User: The target is the allergen Tha p 1.

Target sequence: GETYSDKYDTIDVNEVLQSERLLKGYVECLLDKGRCTPDGKELKDTLPDALEHECSKCTEKQKSGADTVIRHLVNKRPELWKELAVKYDPENIYQERYKDRLESVKEH

Starting nanobody, numbered sequentially along the chain: EVQLVESGGGVVQPGGSLRLSCAASGFTFSEYYMSWVRQAPGKGPEWVSWITSYSGTPFYADSVKGRFTISRDNSKNTLYLQMNSLRPEDTALYYCATDGGTGDEFDSSSQGTLVTVSS

Here is the predicted structure of the unmutated complex.
């Protein structure tokens, strides 16, 4: 079926997550607190649709990358997770809808 | 002090090539995404190309894809832009910038080097 553009699928999400500067830059882009790189703008523009449709239009690399990012934010950067949730899931609709998957990524 | 110093601009005929360099100092170059931005007379800045930090993954604006090649040498703190098959619409002030920071603008940018493509 139809998928989001794969133009930026070559970006190494682990490189982003290992760098405080890069991670902060993407988060601030998503929060409308900073300038977006072209890939950050694409992520921001597609994120609401992906949340609504359970990433059904995501490429396999995008699904894998999203899982990696969510695991990191939930377990290592819960403060950033909270800020993003306030903006993109203010009524907890998606966190409730996907709660079993979110529990599965949580570390002991 | 952060410094970005570019070179390699000039006048070239359509179809020609130029190679721009950007020497960086005063920050840990390998930790920053780097960009080339151009500004044509009377226009706003246009993102031309950017490159990720450690892995060096390049990206291009559609207008330059296939003609321009961005690269970096983290051991020399230097960013490059190889511009081939130049067209009159590529005429602009070209500058390098750090990317991935906060705010509405680049963290730091160079002064710029003029590229003029004309017969």
């Amino acid at each position: 079926g139809e998928t989001y553009s794969d133009k930026y699928d070559t970006i190494d999400v682990n490189e982003v997550l290992q760098s405080e500067r890069l991670l902060k830059g993407y988060v601030e882009c998503l929060l409308d607190k900073g300038r977006c790189t072209p890939d950050g703008k694409e992520l921001k523009d597609t994120l609401p649709d992906a949340l609504e449709h359970e990433c059904s239009k995501c490429t396999e690399k995008q699904k894998s990358g999203a899982d990696t990012v969510i695991r990191h934010l939930v377990n290592k950067r819960p403060e950033l997770w909270k800020e993003l949730a306030v903006k993109y899931d203010p009524e907890n609709i998606y966190q409730e809808r996907y709660k079993d998957r979110l529990e599965s990524v949580k570390e002991h | 002090e952060v410094q970005l110093v570019e070179s390699g601009g000039g006048v070239v005929q359509p179809g020609g090539s130029l190679r721009l360099s950007c020497a960086a100092s005063g920050f840990t170059f390998s930790e920053y995404y780097m960009s080339w931005v151009r500004q044509a007379p009377g226009k706003g800045p246009e993102w031309v190309s950017w490159i990720t930090s450690y892995s060096g993954t390049p990206f291009y604006a559609d207008s330059v894809k296939g003609r321009f090649t961005i690269s970096r040498d983290n051991s020399k703190n230097t960013l490059y832009l190889q511009m081939n098959s130049l067209r009159p619409e590529d005429t602009a002030l070209y500058y390098c910038a750090t990317d991935g920071g906060t705010g509405d603008e680049f963290d730091s940018s160079s002064q710029g080097t003029l590229v003029t493509v004309s017969s």

All structures and outcomes here come from computation rather than experiment. What does the nanobody mutation T57N do?

Model: Thr57 rests against the target's Thr10. By the model, the mutant is about as likely to bind as the starting design, which stays. Its pose is too uncertain to interpret.

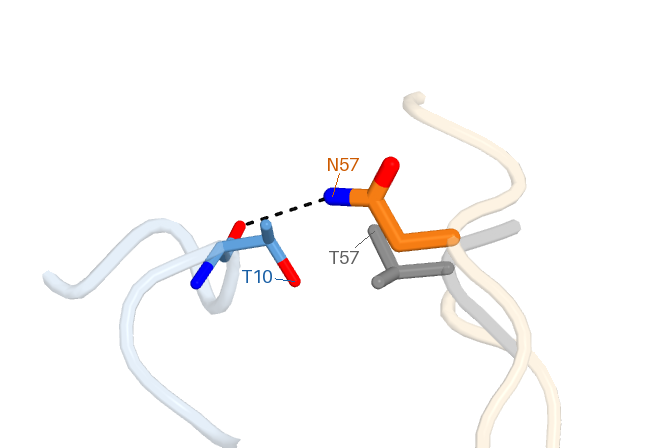
T57N beside target Thr10, with the old side chain gray, the new one orange and the target blue. These views use one predicted model apiece and draw its polar contacts as dashes; the text goes by what most predictions agree on, which may be fewer bonds.

User: And T102S?

Model: Thr102 only grazes the target's Glu28. Predicted binding is essentially unchanged, so the mutation is dropped. Again, there is no reliable pose.

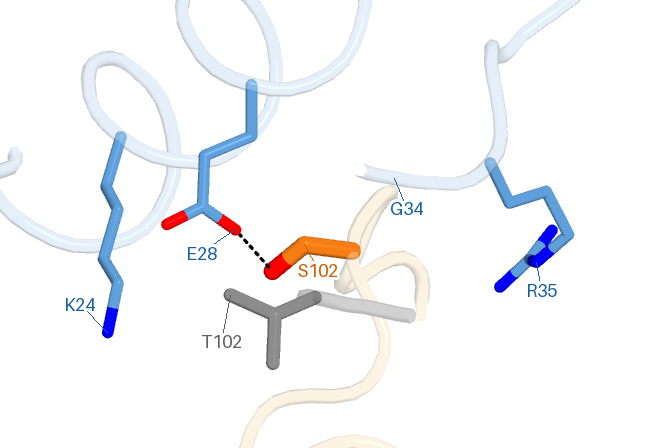
T102S with target Lys24, Glu28, Gly34 and Arg35.

User: What about E31D with G103E?

Model: Glu31 brushes the target's Leu22, and Gly103 skims its Lys33, Gly34 and Arg35. The model finds binding no more or less likely, and neither mutation is kept. Asp31 gains a backbone hydrogen bond to target Arg21, while Glu103 finds no steady partner. The nanobody's Tyr33 loses target Tyr26, perhaps offsetting the gain.

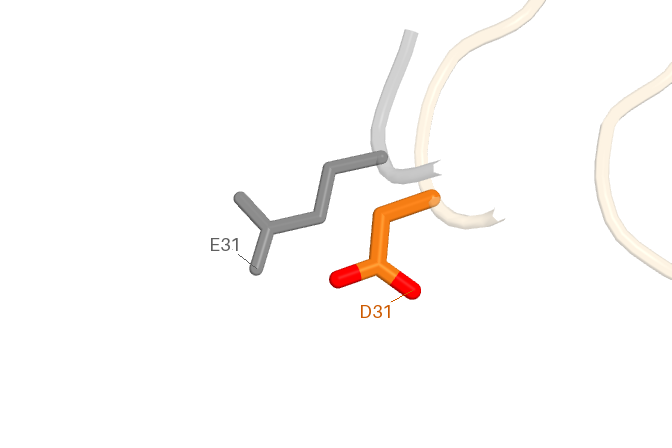
E31D, with no target residue near enough to draw.

User: Suppose Y54R joins T57N?

Model: Tyr54 lies against target Glu15 and makes a backbone hydrogen bond to it, while Thr57 touches target Thr10. This mutant is more likely to bind, by the model, and becomes the best design so far. Arg54 keeps the backbone bond, and Asn57 hydrogen-bonds to Thr10's backbone. Since T57N alone was neutral, Y54R appears responsible, possibly together with Asn57. Its positive charge may suit the target's acidic Asp12 and Glu15.

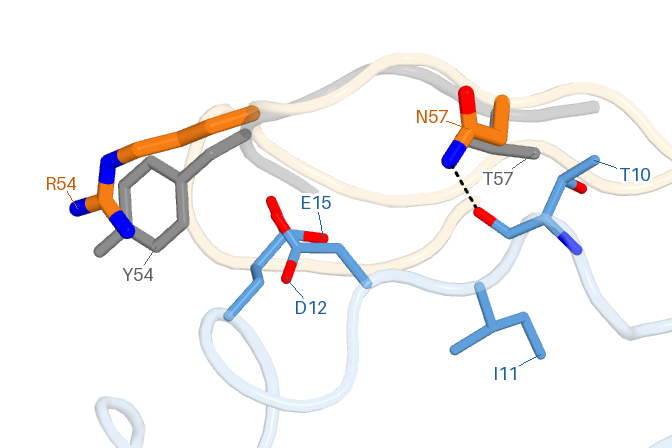
Y54R and T57N with target Thr10, Ile11, Asp12 and Glu15.

User: From there, what do E31D and R54K do?

Model: Glu31 and Arg54 make backbone hydrogen bonds to target Arg21 and Glu15, respectively. The modelled chance of binding holds level, so neither is replaced. Both bonds survive, as might be expected of swaps that preserve charge.

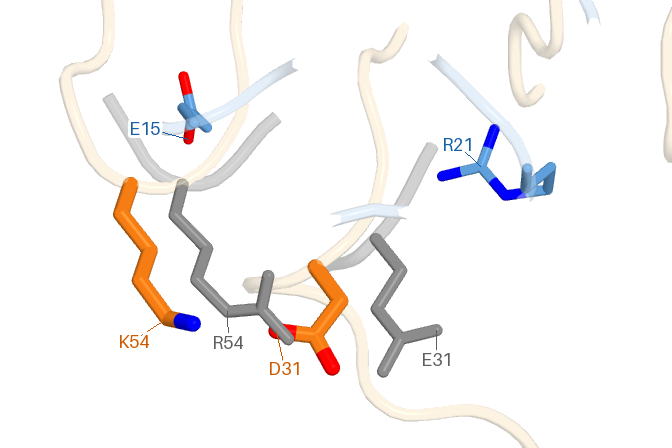
E31D and R54K with target Glu15 and Arg21.

User: How does T102S fare on this background?

Model: Thr102 still only brushes target Glu28. The prediction hardly moves, and threonine stays. Ser102 settles against target Gly25. Elsewhere, the nanobody's Glu105 gains a salt bridge to target Lys24 while its Asp99 loses one to Arg35, possibly an even trade.

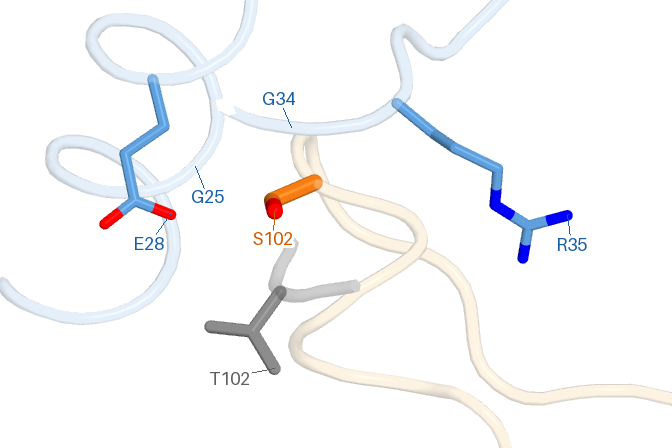
T102S with target Gly25, Glu28, Gly34 and Arg35, the old binder overlaid on the new pose.

User: What about Y33W and N57S?

Model: Tyr33 sits against target Leu22 and Tyr26, hydrogen-bonding to the latter, and Asn57 bonds to target Thr10's backbone. By the model, this mutant is about as likely to bind as the best design so far, and is set aside. Ser57 keeps the bond. Trp33 reaches further, to target Ile11, Glu15 and Val16, but the pose shifts and Asp99's salt bridge to target Arg35 breaks, which may cancel the benefit.

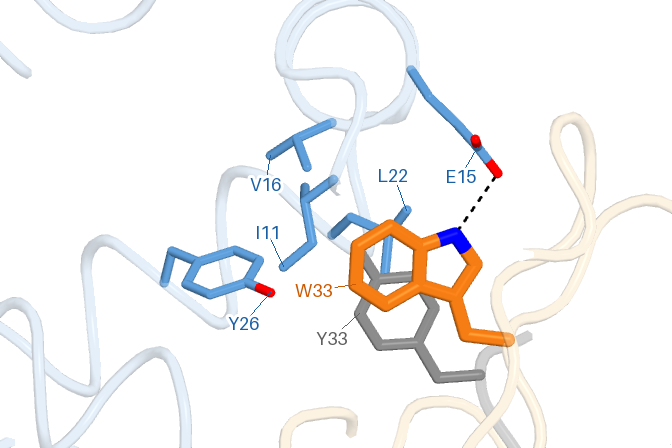
Y33W with target Ile11, Glu15, Val16, Leu22 and Tyr26.

User: And M34F with R54Y?

Model: Met34 has no stable target contact, and Arg54 has its backbone bond to target Glu15. Binding becomes less likely in the model, so both mutations are dropped. Tyr54 leans on Glu15, but nanobody positions 53, 54 and 55 lose hydrogen bonds to it. That fits a preference for positive charge at 54, although Phe34, also out of contact, could disturb the loop from within.

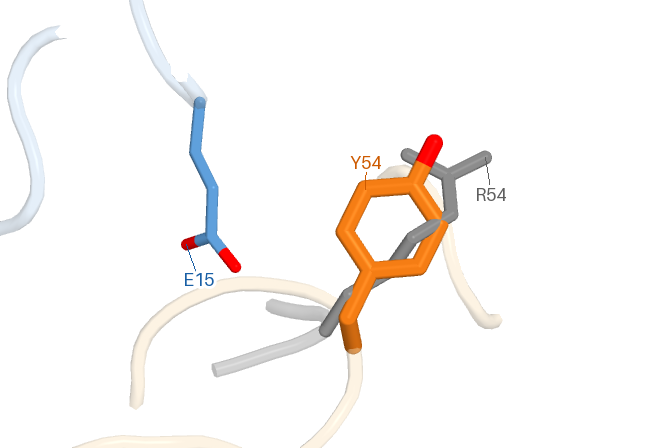
R54Y beside target Glu15.

User: What does S53M do?

Model: Ser53 hydrogen-bonds to target Glu15. The model sees no real difference, and serine stays. Met53 lies against target Glu15 and Leu22, so packing may compensate for the missing bond.

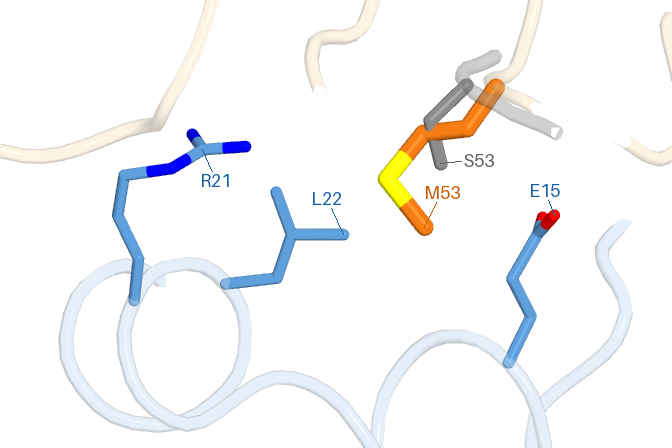
S53M with target Glu15, Arg21 and Leu22.

User: What if T102S and G103E come together?

Model: Thr102 grazes target Glu28, and Gly103 bonds backbone to backbone with target Arg35. The pair makes binding more likely, by the model, and is carried forward. Ser102 touches target Lys24 and hydrogen-bonds to Glu28. Glu103 rests on target Gly34, makes a backbone bond to Glu28 and bonds to Arg35's backbone. The nanobody's Glu105 also gains a salt bridge to target Arg21. T102S alone was neutral, as was G103E alongside E31D earlier, so Glu103 probably helps only in suitable surroundings.

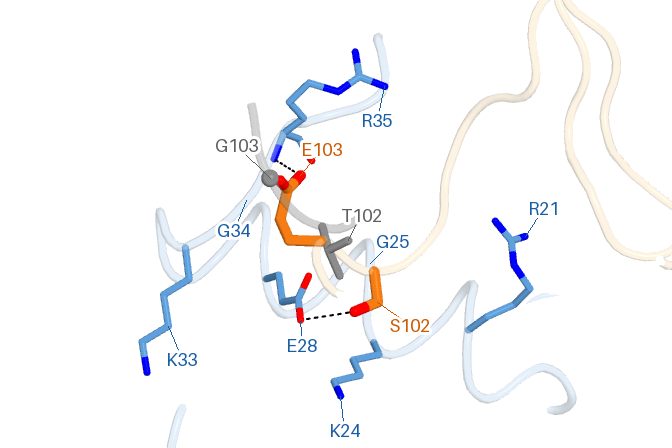
T102S and G103E amid target residues including Lys24, Glu28, Gly34 and Arg35.

User: How about D99E with G100E?

Model: Asp99 forms a salt bridge with target Arg35, and Gly100 lightly touches target Arg21 and Thr37. The model rates this mutant far less likely to bind, and it is discarded. Glu99 keeps the bridge and Glu100 adds one to Arg21, but the nanobody's Tyr33 and Trp50 lose their packing on target Tyr26 and Ile11. The extra bulk may pry those rings away.

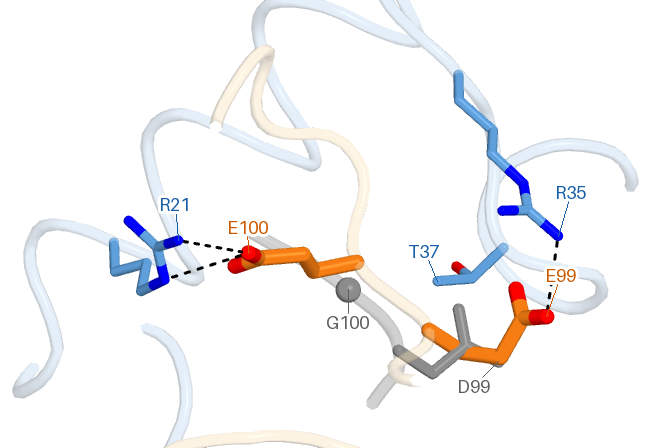
D99E and G100E with target Arg21, Arg35 and Thr37.

User: And Y33H with S102F?

Model: Tyr33 contacts target Leu22 and Tyr26, while Ser102 contacts target Lys24 and Glu28. The predicted likelihood of binding falls sharply, so neither mutation is kept. The pose shifts, with His33 meeting target Glu15 and Leu22, and Phe102 meeting target Gly25 and Thr37. Losing the Tyr26 contact or crowding position 102 could each be to blame.

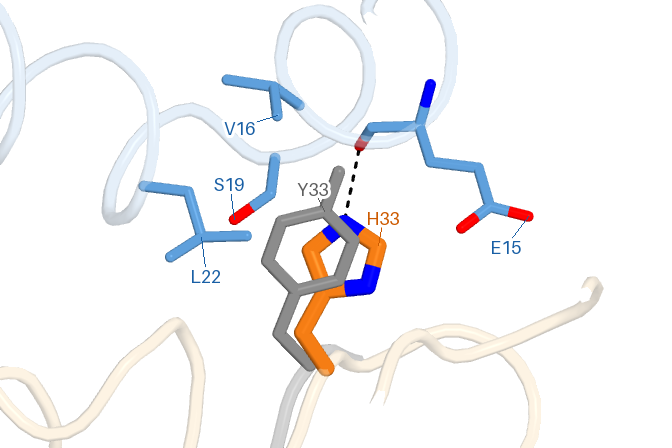
Y33H with target Glu15, Val16, Ser19 and Leu22, the old binder overlaid on the new pose.

User: What does S53A do?

Model: Ser53 still hydrogen-bonds to target Glu15. With alanine, the nanobody is more likely to bind, by the model, making this the best design so far. Ala53 scarcely reaches Glu15, so the contacts don't explain the gain. Taken with S53M, it suggests that serine's bond is dispensable.

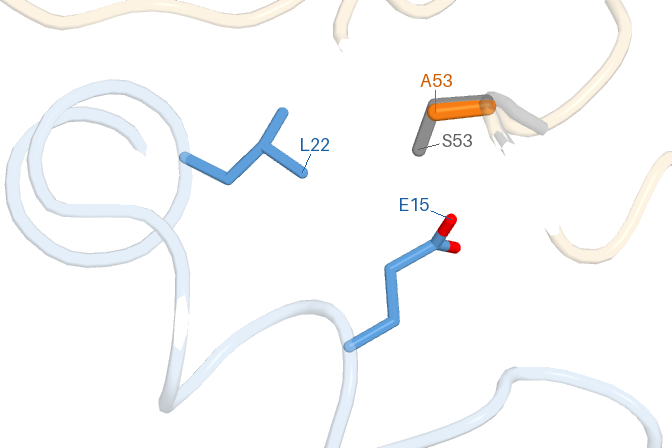
S53A with target Glu15 and Leu22.

User: What about T98Y and D99Q?

Model: Thr98 has no lasting target contact, and Asp99 now only skims target Arg21 and Thr37. Binding is far less likely in the model, and both mutations are dropped. Gln99 rests on Thr37, while Tyr98 finds no partner. The pose shifts, separating Tyr33 from target Tyr26 and Trp50 from target Pro38. Those losses may explain the fall, though either mutation could cause them.

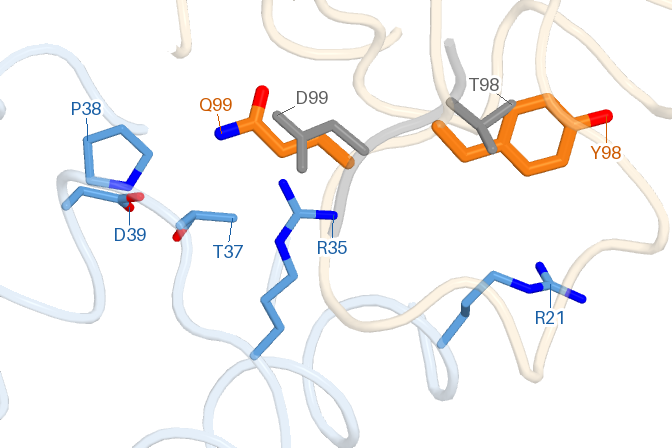
T98Y and D99Q with target Arg21, Arg35, Thr37, Pro38 and Asp39.

User: And G101Y with F106Y?

Model: Gly101 brushes target Arg21, Leu22 and Gly25, while Phe106 makes no steady contact. By the model, the mutant is less likely to bind, so it is not kept. Tyr101 lies on target Thr37 and Pro38, Tyr106 stays unengaged, and Ser102 comes off target Lys24. Replacing glycine may reshape the loop, but neither mutation is tested alone.

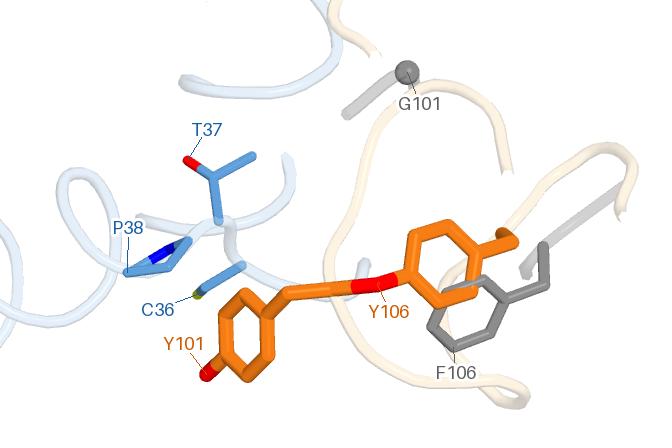
G101Y and F106Y with target Cys36, Thr37 and Pro38, the old binder overlaid on the new pose.

User: Which design is best overall?

Model: The one carrying S53A, Y54R, T57N, T102S and G103E. The model finds it far more likely to bind than the start, with moderate confidence in its interface.

Final sequence: EVQLVESGGGVVQPGGSLRLSCAASGFTFSEYYMSWVRQAPGKGPEWVSWITARSGNPFYADSVKGRFTISRDNSKNTLYLQMNSLRPEDTALYYCATDGGSEDEFDSSSQGTLVTVSS

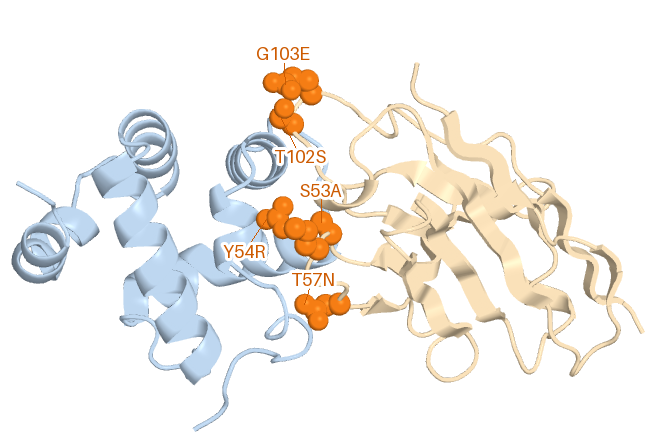
The final complex, with the target pale blue, the binder pale orange and the changed side chains as orange spheres.

User: What does this target want from a binder?

Model: The predictions favor an aromatic core: the nanobody's Tyr33 on target Leu22 and Tyr26, its Trp50 on Tyr8, Ile11, Pro38 and Asp39, its Phe59 on Tyr8 and Ile11, its Trp47 on Pro38, and its Tyr32 on Arg21.

Near the target's Glu15, they favor alanine at binder position 53 and arginine or lysine at 54, with Ser55 supplying hydrogen bonds. Asparagine or serine at 57 reaches target Thr10's backbone. Serine at 102 with glutamate at 103 is also favored, although of their contacts only Ser102 on target Lys24 stands out in the final model.

The predictions argue against added bulk at binder positions 98 to 102, though that evidence comes entirely from paired mutations. They also discourage trading aromatic packing for new salt bridges. Every steep fall involves Tyr33's position losing its packing on target Tyr26, although one neutral mutant tolerates that loss.